Designing a minibinder against a bacterial ester cyclase

Target sequence: MAADQHEALIRAYIDEVFNGHRVKALEKYWDEDLTSHWLGMETIHGLPAWRAAMEGFFAAFPDAAYTLDDMFFAGDRGVWRGHWQATQQGDWQGIAASGRNVTWTVIIIGRFAGGKLREDWVELDRLGLFQQLGCIPTGS

Starting binder sequence: SELRELYDQLAAARNDPEEAVELLMKIIAAIFAEFPPSDETQELAIMAGKLIRQYRDGDLDDGDFDEFMRRLEALINS

The predicted pose of the binder on its target:
């Protein structure tokens, strides 16, 4: 029961926000007091900060398109995996606009409360992405 | 436990990329269902994501797989 509702919520979230770029719609999917964890980056707290981060992302990657690859939901947790395709048209994360076309995979683990996302953990190949953007040499 | 069972299934499916990817997704969900969030659970999720990418690219790194399994087993036994 809850897993079906959570899957429907995430599919709508992907359609409206990830691919529709409708950042104003975030409050439909997220608790106001949300926490979003990004390994190696600052944790984002609260809907205003999350909205600003998403606005910054889509401003830098105005053609960003997401393809959902896999999902799994059980209890108050969900996992979805997919990949982005985008062209960097603006400055992002301290990286000057490169004009490069990039693709990267991301895994998101979400925790649901009250029918919305309350917390997530965003796991991506940051090194590979930044290498495609031309800003990090191949490291070991 | 469910996580031990998934661990054994992944070990057996190492050379079946489609099954391994499905199992890795289930393992991520099971880790976050069975253990409180920690640096280790997050690192395991990153490692699992890297393995999923390697399987999809047809370029599994045996060292990465072995390290993931070792750390996952350590978590299970904690």
């Amino acid at each position: 029961m809850a897993a079906d509702q959570h899957e429907a919520l995430i599919r709508a979230y992907i359609d409206e926000v990830f691919n529709g770029h409708r950042v104003k719609a975030l409050e439909k999917y997220w608790d106001e007091d949300l926490t979003s964890h990004w390994l190696g980056m600052e944790t984002i707290h609260g809907l205003p900060a999350w909205r600003a981060a998403m606005e910054g992302f889509f401003a830098a990657f105005p053609d960003a398109a997401y393809t959902l690859d896999d999902m799994f939901f059980a209890g108050d947790r969900g996992v979805w995996r997919g990949h982005w395709q985008a062209t960097q048209q603006g400055d992002w994360q301290g990286i000057a606009a490169s004009g490069r076309n990039v693709t990267w995979t991301v895994i998101i683990i979400g925790r649901f409360a009250g029918g919305k996302l309350r917390e997530d953990w965003v796991e991506l190949d940051r090194l590979g992405l930044f290498q495609q953007l031309g800003c990090i040499p191949t490291g070991s | 436990s469910e996580l031990r069972e998934l661990y054994d299934q992944l070990a057996a499916a190492r050379n079946d990329p489609e099954e391994a990817v499905e199992l890795l997704m289930k393992i991520i969900a099971a880790i976050f269902a069975e253990f409180p969030p920690s640096d280790e659970t997050q690192e395991l999720a990153i490692m699992a994501g890297k393995l999923i990418r390697q399987y999809r690219d047809g370029d599994l790194d045996d060292g990465d797989f072995d390290e993931f399994m070792r750390r996952l087993e350590a978590l299970i036994n904690s």

All structures and binding outcomes described here came from computational prediction, not from measurement.

Round 1. The substitutions were P37D in a binder loop, and G49A and D57W in helix 3. The starting design had no reliable position on the target, so the old residues had no assignable contacts. Predicted affinity improved greatly, and this variant became the template, the design on which further substitutions were made. Asp37 formed a salt bridge with target Arg77, despite lying near the like-charged Asp76. Ala49 rested against target Ile107 and Glu123, and Trp57 against Asp125 and Gly128. Replacing glycine may also have steadied the helix, but the three contributions could not be separated.

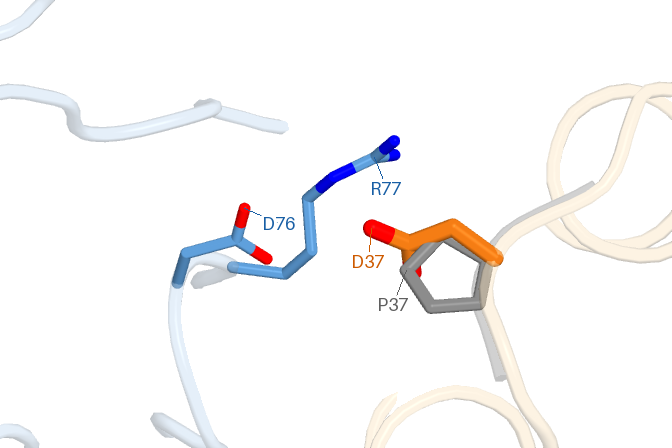
P37D near target Asp76 and Arg77, with the old binder superposed on the new pose, the old side chain gray, the new one orange and target residues blue. Dashes in these pictures mark polar contacts in a single prediction; the description keeps to bonds found in a majority of the models.

Round 2. F32M replaced a helix 2 ring that lay against target Arg77 and Ile109. The variant was predicted to bind far less strongly than the template, and no convincing complex formed. A flexible methionine probably could not replace the broad, flat surface that the ring offered to these two side chains.

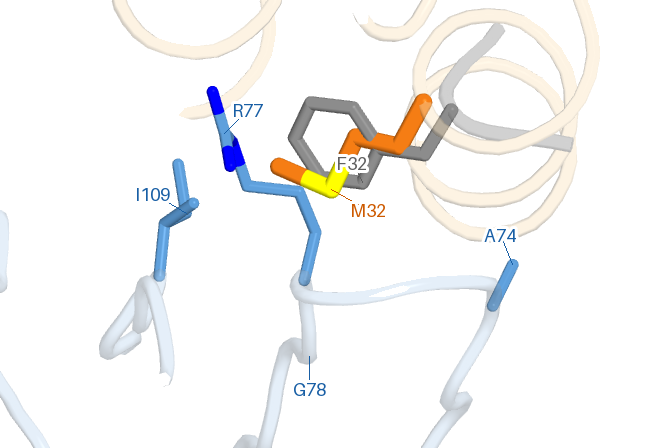
F32M with target Ala74, Arg77, Gly78 and Ile109.

Round 3. V21P and M25Y both fell in helix 2, where Val21 touched target Arg81 and Met25 nestled among Asp70, Phe72, Val79, Trp80 and Arg81. With both in place, predicted affinity was lower. Pro21 made no consistent contact, and Tyr25 gave up Phe72 and Trp80 while hydrogen bonding to the target backbone at Met71. Binder Glu22 gained a salt bridge to Arg81, but Lys26 left Phe72. Proline may have disturbed the helix, or the rigid tyrosine may have fitted less well than methionine.

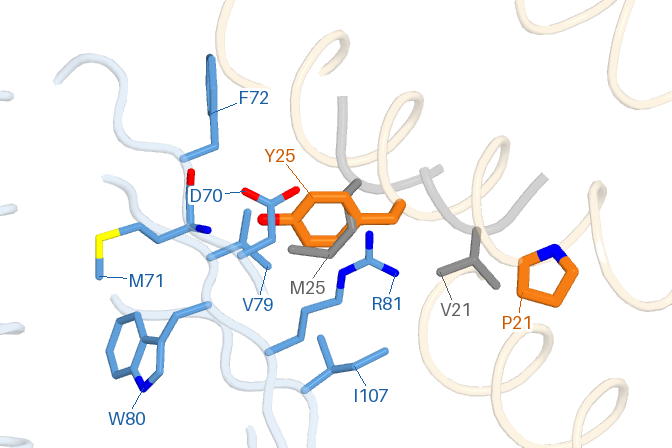
M25Y and V21P with target Asp70, Met71, Phe72, Val79, Trp80 and Arg81.

Round 4. D37E lengthened the binder residue paired with target Arg77, and A45L enlarged a helix 3 residue that only grazed target Ile109. Together they produced much looser predicted binding, with no dependable placement on the target. Since glutamate kept the charge, crowding by leucine seemed plausible, although altered salt bridge geometry could also have been responsible.

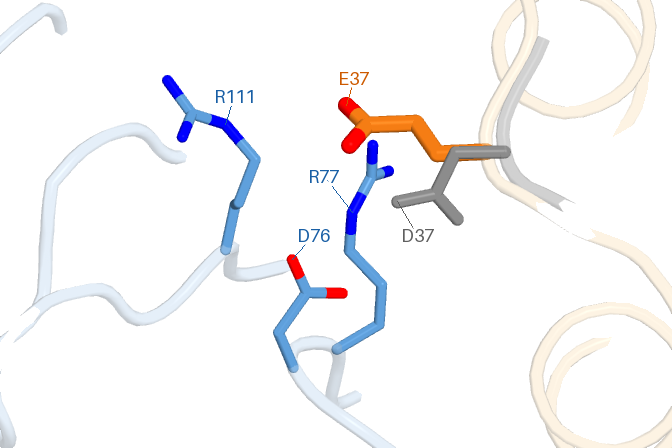
D37E near target Asp76, Arg77 and Arg111, with the variant superposed on the earlier pose.

Round 5. This round combined M25R, I46Y and W57N. Met25 occupied the patch around target Phe72 and Val79, Ile46 lay against target Leu39 and Trp121, and Trp57 covered Asp125 and Gly128. Computed affinity fell sharply, and the binder no longer docked convincingly. Arginine at 25 would have brought a positive charge onto a partly hydrophobic patch beside target Arg81, a likely liability, though either of the other substitutions could have contributed.

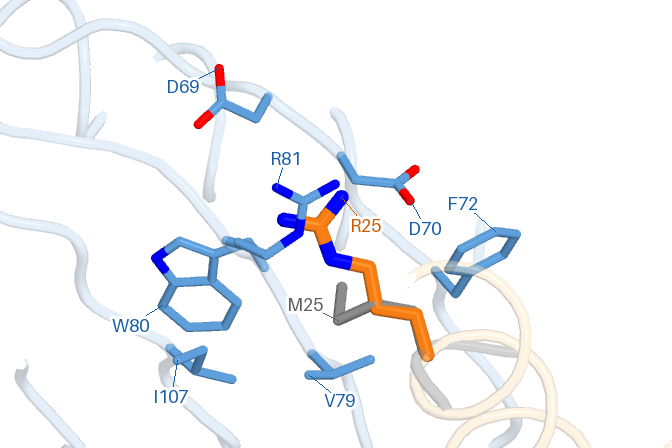
M25R near target Asp70, Phe72, Val79 and Arg81, with the variant superposed on the earlier pose.

Round 6. A29R, A45E and I46V changed binder residues that met target Phe72, the edge of Ile109, and the Leu39 and Trp121 pair, respectively. The variant was expected to bind far more weakly than the template. No reliable complex emerged. Two small side chains facing hydrophobic groups had become large and charged, and a third had lost a carbon; any of these could have spoiled the fit.

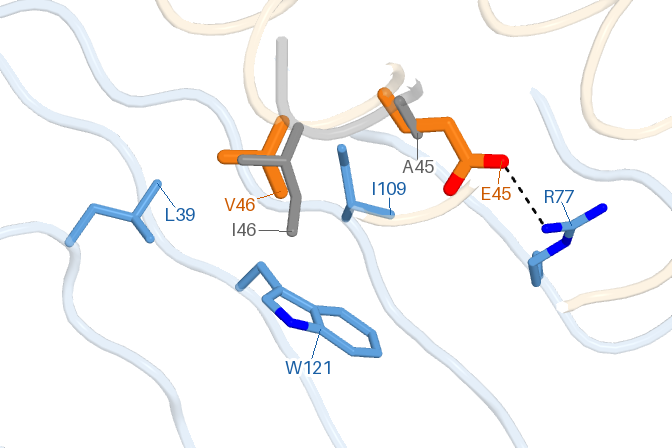
I46V and A45E with target Leu39, Arg77, Ile109 and Trp121.

Round 7. K26F altered a helix 2 lysine that leaned on target Phe72. With this substitution, predicted affinity was lower. Phe26 still met Phe72, while binder Arg56 moved away from target Arg81 and onto Thr105. These contacts did not explain the decline, but pairing two aromatic rings evidently brought no advantage here.

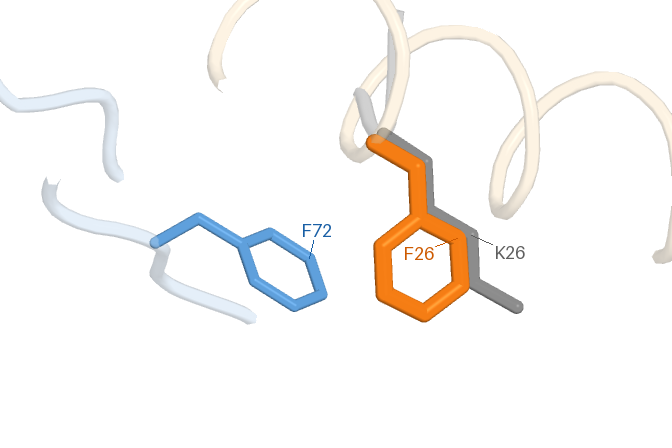
K26F beside target Phe72.

Round 8. R56Q changed a helix 3 arginine that sat close to another positive charge, target Arg81. It produced much tighter predicted binding, and the variant became the new template. Gln56 lay against target Thr105 and hydrogen bonded to it. The neutral amide probably helped twice over, removing a repulsion and supplying a partner for the threonine hydroxyl.

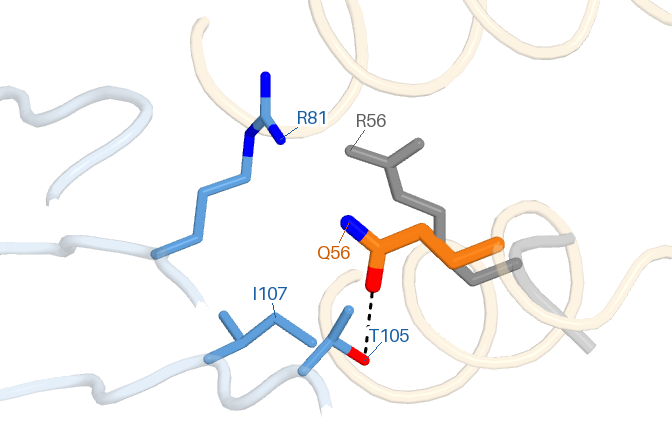
R56Q with target Arg81, Thr105 and Ile107.

Round 9. R53K swapped one basic residue for another in helix 3, where Arg53 lay across target Glu123 and Asp125 and formed a salt bridge with Glu123. Modelled affinity diminished relative to the template. Lys53 kept all these contacts and added target Leu124, so no lost interaction accounted for the result. Arginine's broad guanidinium group may simply have suited the acidic surface better.

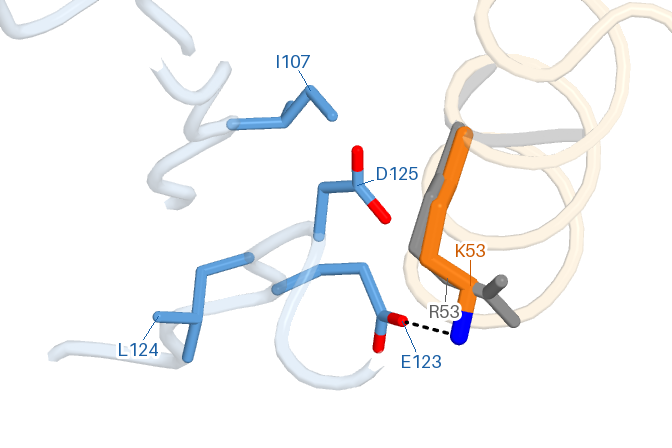
R53K with target Ile107, Glu123, Leu124 and Asp125.

Round 10. Q42W replaced a helix 3 glutamine that hydrogen bonded to target Arg77 and rested on Trp121. The variant was predicted to bind much less strongly. Trp42 touched target Arg77, Ile109 and Trp121, but the hydrogen bond was gone. The added bulk apparently could not make up for a well-placed polar group.

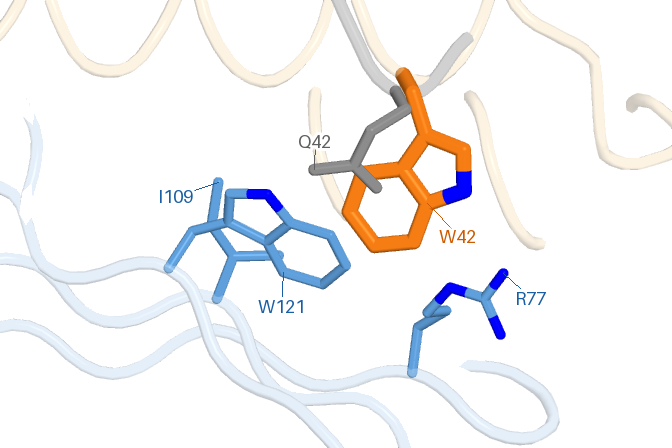
Q42W with target Arg77, Ile109 and Trp121.

Round 11. K26E reversed the binder's charge next to target Phe72, and I28K replaced a helix 2 side chain that contacted target Val79. With both present, predicted affinity was far lower, and the binder found no settled position. Burying a lysine against valine was a likely cost, although the glutamate may have shared the blame.

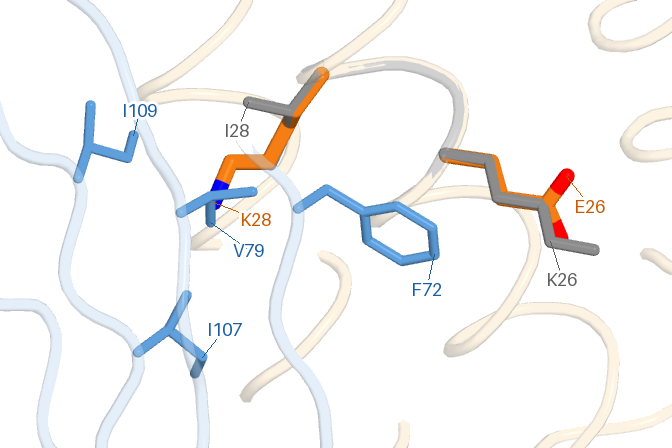
I28K and K26E near target Phe72, Val79, Ile107 and Ile109, with the variant superposed on the earlier pose.

Round 12. A45K, K50W and I52M all lay in helix 3. Ala45 and Lys50 only brushed target Ile109 and Glu123, respectively, while Ile52 sat against Ile107. The combination gave much looser predicted binding. The binder adopted a different pose, with Lys45 on target Phe72, Trp50 on Ile109 and Trp121, and Met52 scarcely reaching Ile107. The larger side chains at 45 and 50 may have been incompatible with the earlier arrangement.

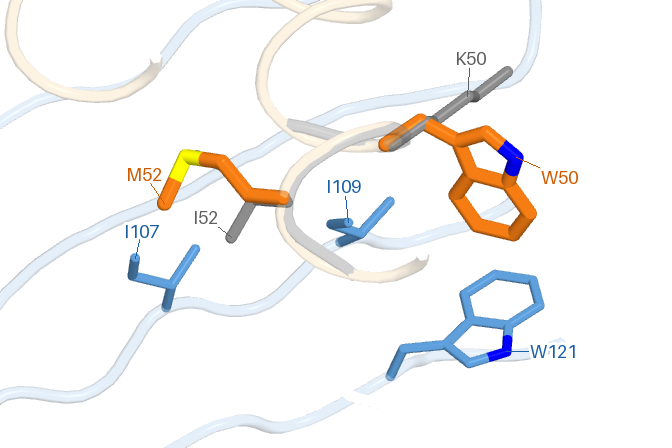
K50W and I52M with target Ile107, Ile109 and Trp121, the old binder superposed on the new pose.

Round 13. I52K alone changed the binder's hydrophobic contact with target Ile107. Predicted affinity dropped steeply, leaving no credible complex. A charged amine would have been costly to bury against isoleucine, and nearby target Arg81 may have repelled it.

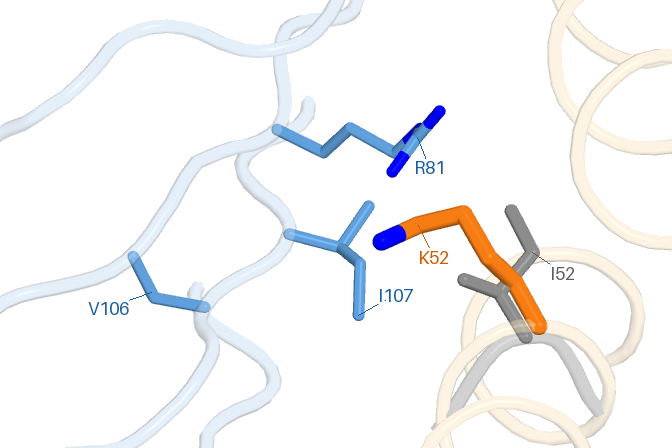
I52K near target Arg81, Val106 and Ile107, with the variant superposed on the earlier pose.

Round 14. A33Y and K50R accompanied a second use of Q42W. Binder Ala33 and Lys50 made only glancing contact with target Ala74 and Glu123, while Gln42 engaged Arg77 and Trp121. The variant was expected to bind far less strongly than the template. Tyr33 still only skimmed Ala74, Arg50 met target Leu39, and Trp42 spread over Arg77, Ile109, Arg111 and Trp121 without the hydrogen bond. Given round 10, Q42W could have been enough to explain the loss.

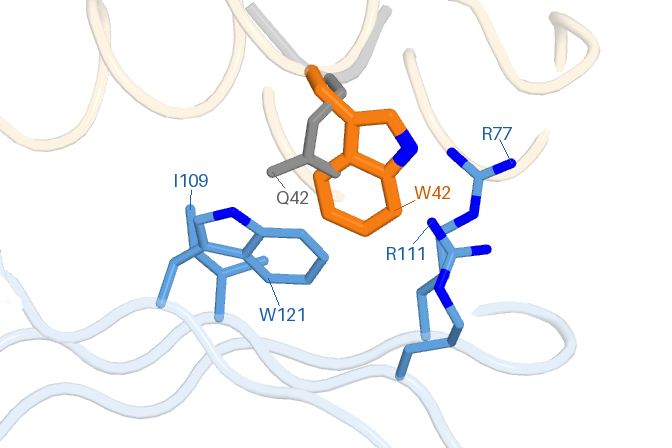
Q42W with target Arg77, Ile109, Arg111 and Trp121.

Round 15. F32Y added a hydroxyl to the binder ring facing target Arg77 and Ile109, and D37K reversed the charge paired with Arg77. With these two, computed affinity was lower. Tyr32 kept both contacts, and binder Ile28 also reached Ile109. Lys37 formed a salt bridge with target Asp76 but lay against the like-charged Arg77, which lost its hydrogen bond to binder Gln42. Disturbed pairing around Arg77 seemed the likelier cause, though the hydroxyl was not tested separately.

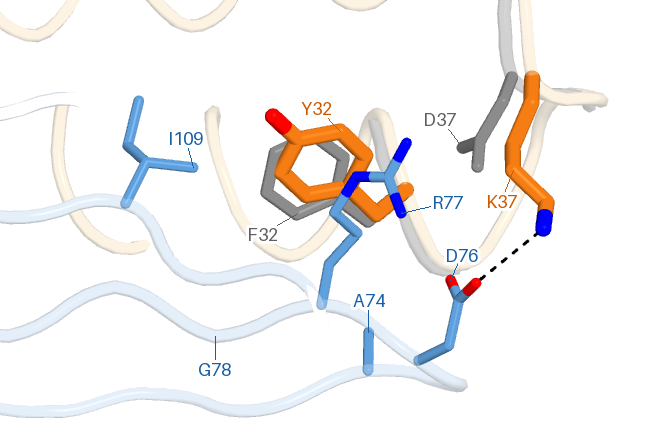
F32Y and D37K with target Ala74, Asp76, Arg77, Gly78 and Ile109.

Round 16. E22S changed a helix 2 residue with no consistent target contact. W57R replaced a tryptophan that covered target Asp125 and Gly128 and, in this template, hydrogen bonded to Asp125. The pair produced tighter predicted binding and was carried forward. Ser22 likewise made no lasting contact, whereas Arg57 gave up Gly128 but lay against Asp125 and formed a salt bridge with it. That charge pairing was the more obvious explanation, although an indirect effect of Ser22 remained possible.

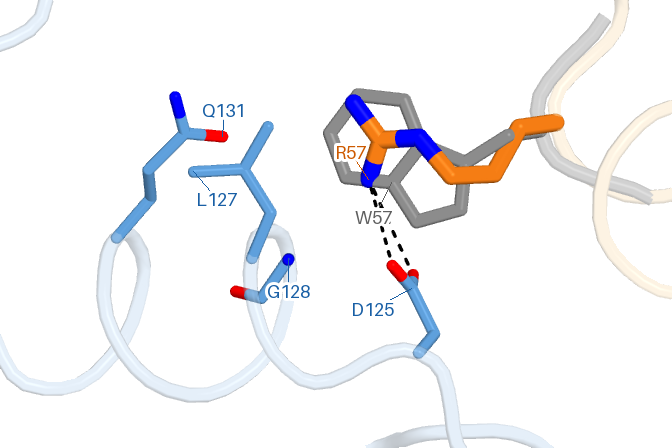
W57R with target Asp125, Leu127, Gly128 and Gln131.

Round 17. I52M was now tried alone, at the binder position facing target Ile107. Predicted affinity was essentially retained, and the template stayed as it was. Met52 kept the Ile107 contact. Binder Arg53 gained hydrogen bonds to target Thr105 and the Glu123 backbone, while Ala49 lost its packing against Ile107 and Arg57 its packing against Asp125. The position seemed to tolerate another hydrophobic shape, which pointed to the other two substitutions as the trouble in round 12.

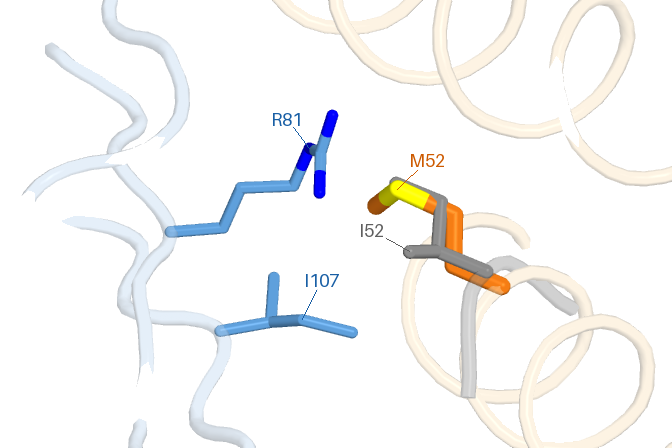
I52M with target Arg81 and Ile107.

Round 18. A45H enlarged the helix 3 alanine at the edge of target Ile109. The variant was predicted to bind far more weakly than the template. His45 touched target Leu39, Ile109, Trp121 and Glu123 and hydrogen bonded to the Ile107 backbone. Elsewhere, binder Gln42 and Gln56 lost their hydrogen bonds to Arg77 and Thr105, and Ile46 left Trp121. The ring probably acted as a wedge, making its own contacts at the expense of others along the helix.

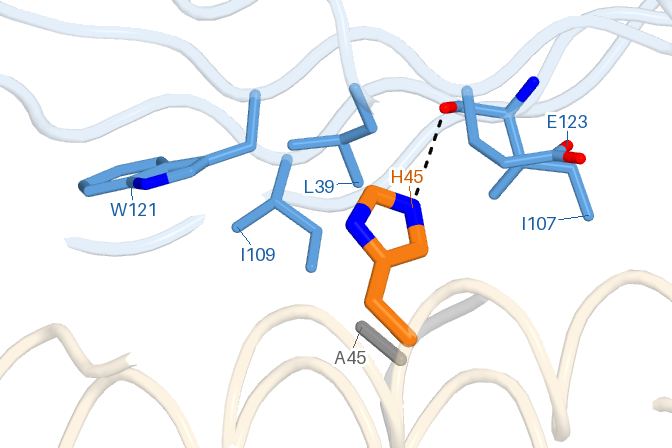
A45H with target Leu39, Ile107, Ile109, Trp121 and Glu123, the old binder superposed on the new pose.

The best design was the template from round 16, which differed from the start by E22S, P37D, G49A, R56Q and D57R. It had a confidently modelled interface and far stronger predicted binding than the starting design.

Final binder sequence: SELRELYDQLAAARNDPEEAVSLLMKIIAAIFAEFPDSDETQELAIMAAKLIRQYQRGDLDDGDFDEFMRRLEALINS

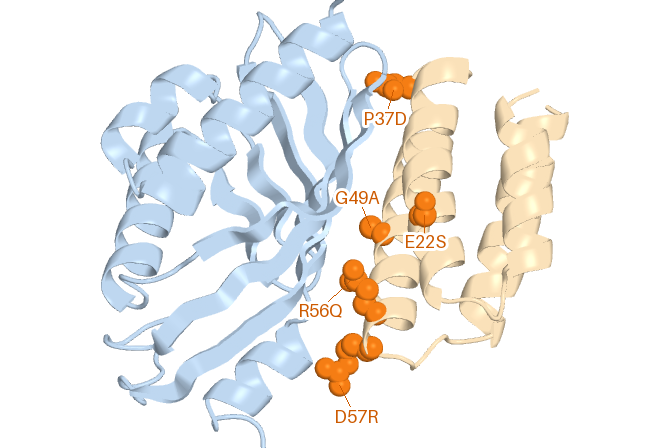
The final complex, with the target pale blue, the binder pale orange and side chains differing from the start as orange spheres.

Against this target, the predictions favored two helices laying hydrophobic side chains across the strands. On helix 2, these were Val21, Met25, Ile28 and Ala29 over the target's Phe72, Val79 and Arg81 patch, with Lys26 alongside and an aromatic ring at 32 against Arg77 and Ile109. On helix 3, Ile46 met target Leu39 and Trp121, while Ala49 and either isoleucine or methionine at 52 met Ile107. Around this core, the predictions favored matched polar partners: Asp37 and Gln42 for target Arg77, neutral Gln56 for Thr105, and arginines at 53 and 57 for Glu123 and Asp125.

The predictions argued against positive charge at binder positions 52 and 56, near target Arg81, and against methionine at 32, phenylalanine at 26, tryptophan at 42 or lysine at 53. They also favored keeping position 45 small, since every variant that enlarged it fared much worse, though only histidine was tried alone. Preferences at 21, 25, 28, 29, 37, 46, 49 and 57 were less certain, because those positions changed only in combination with others.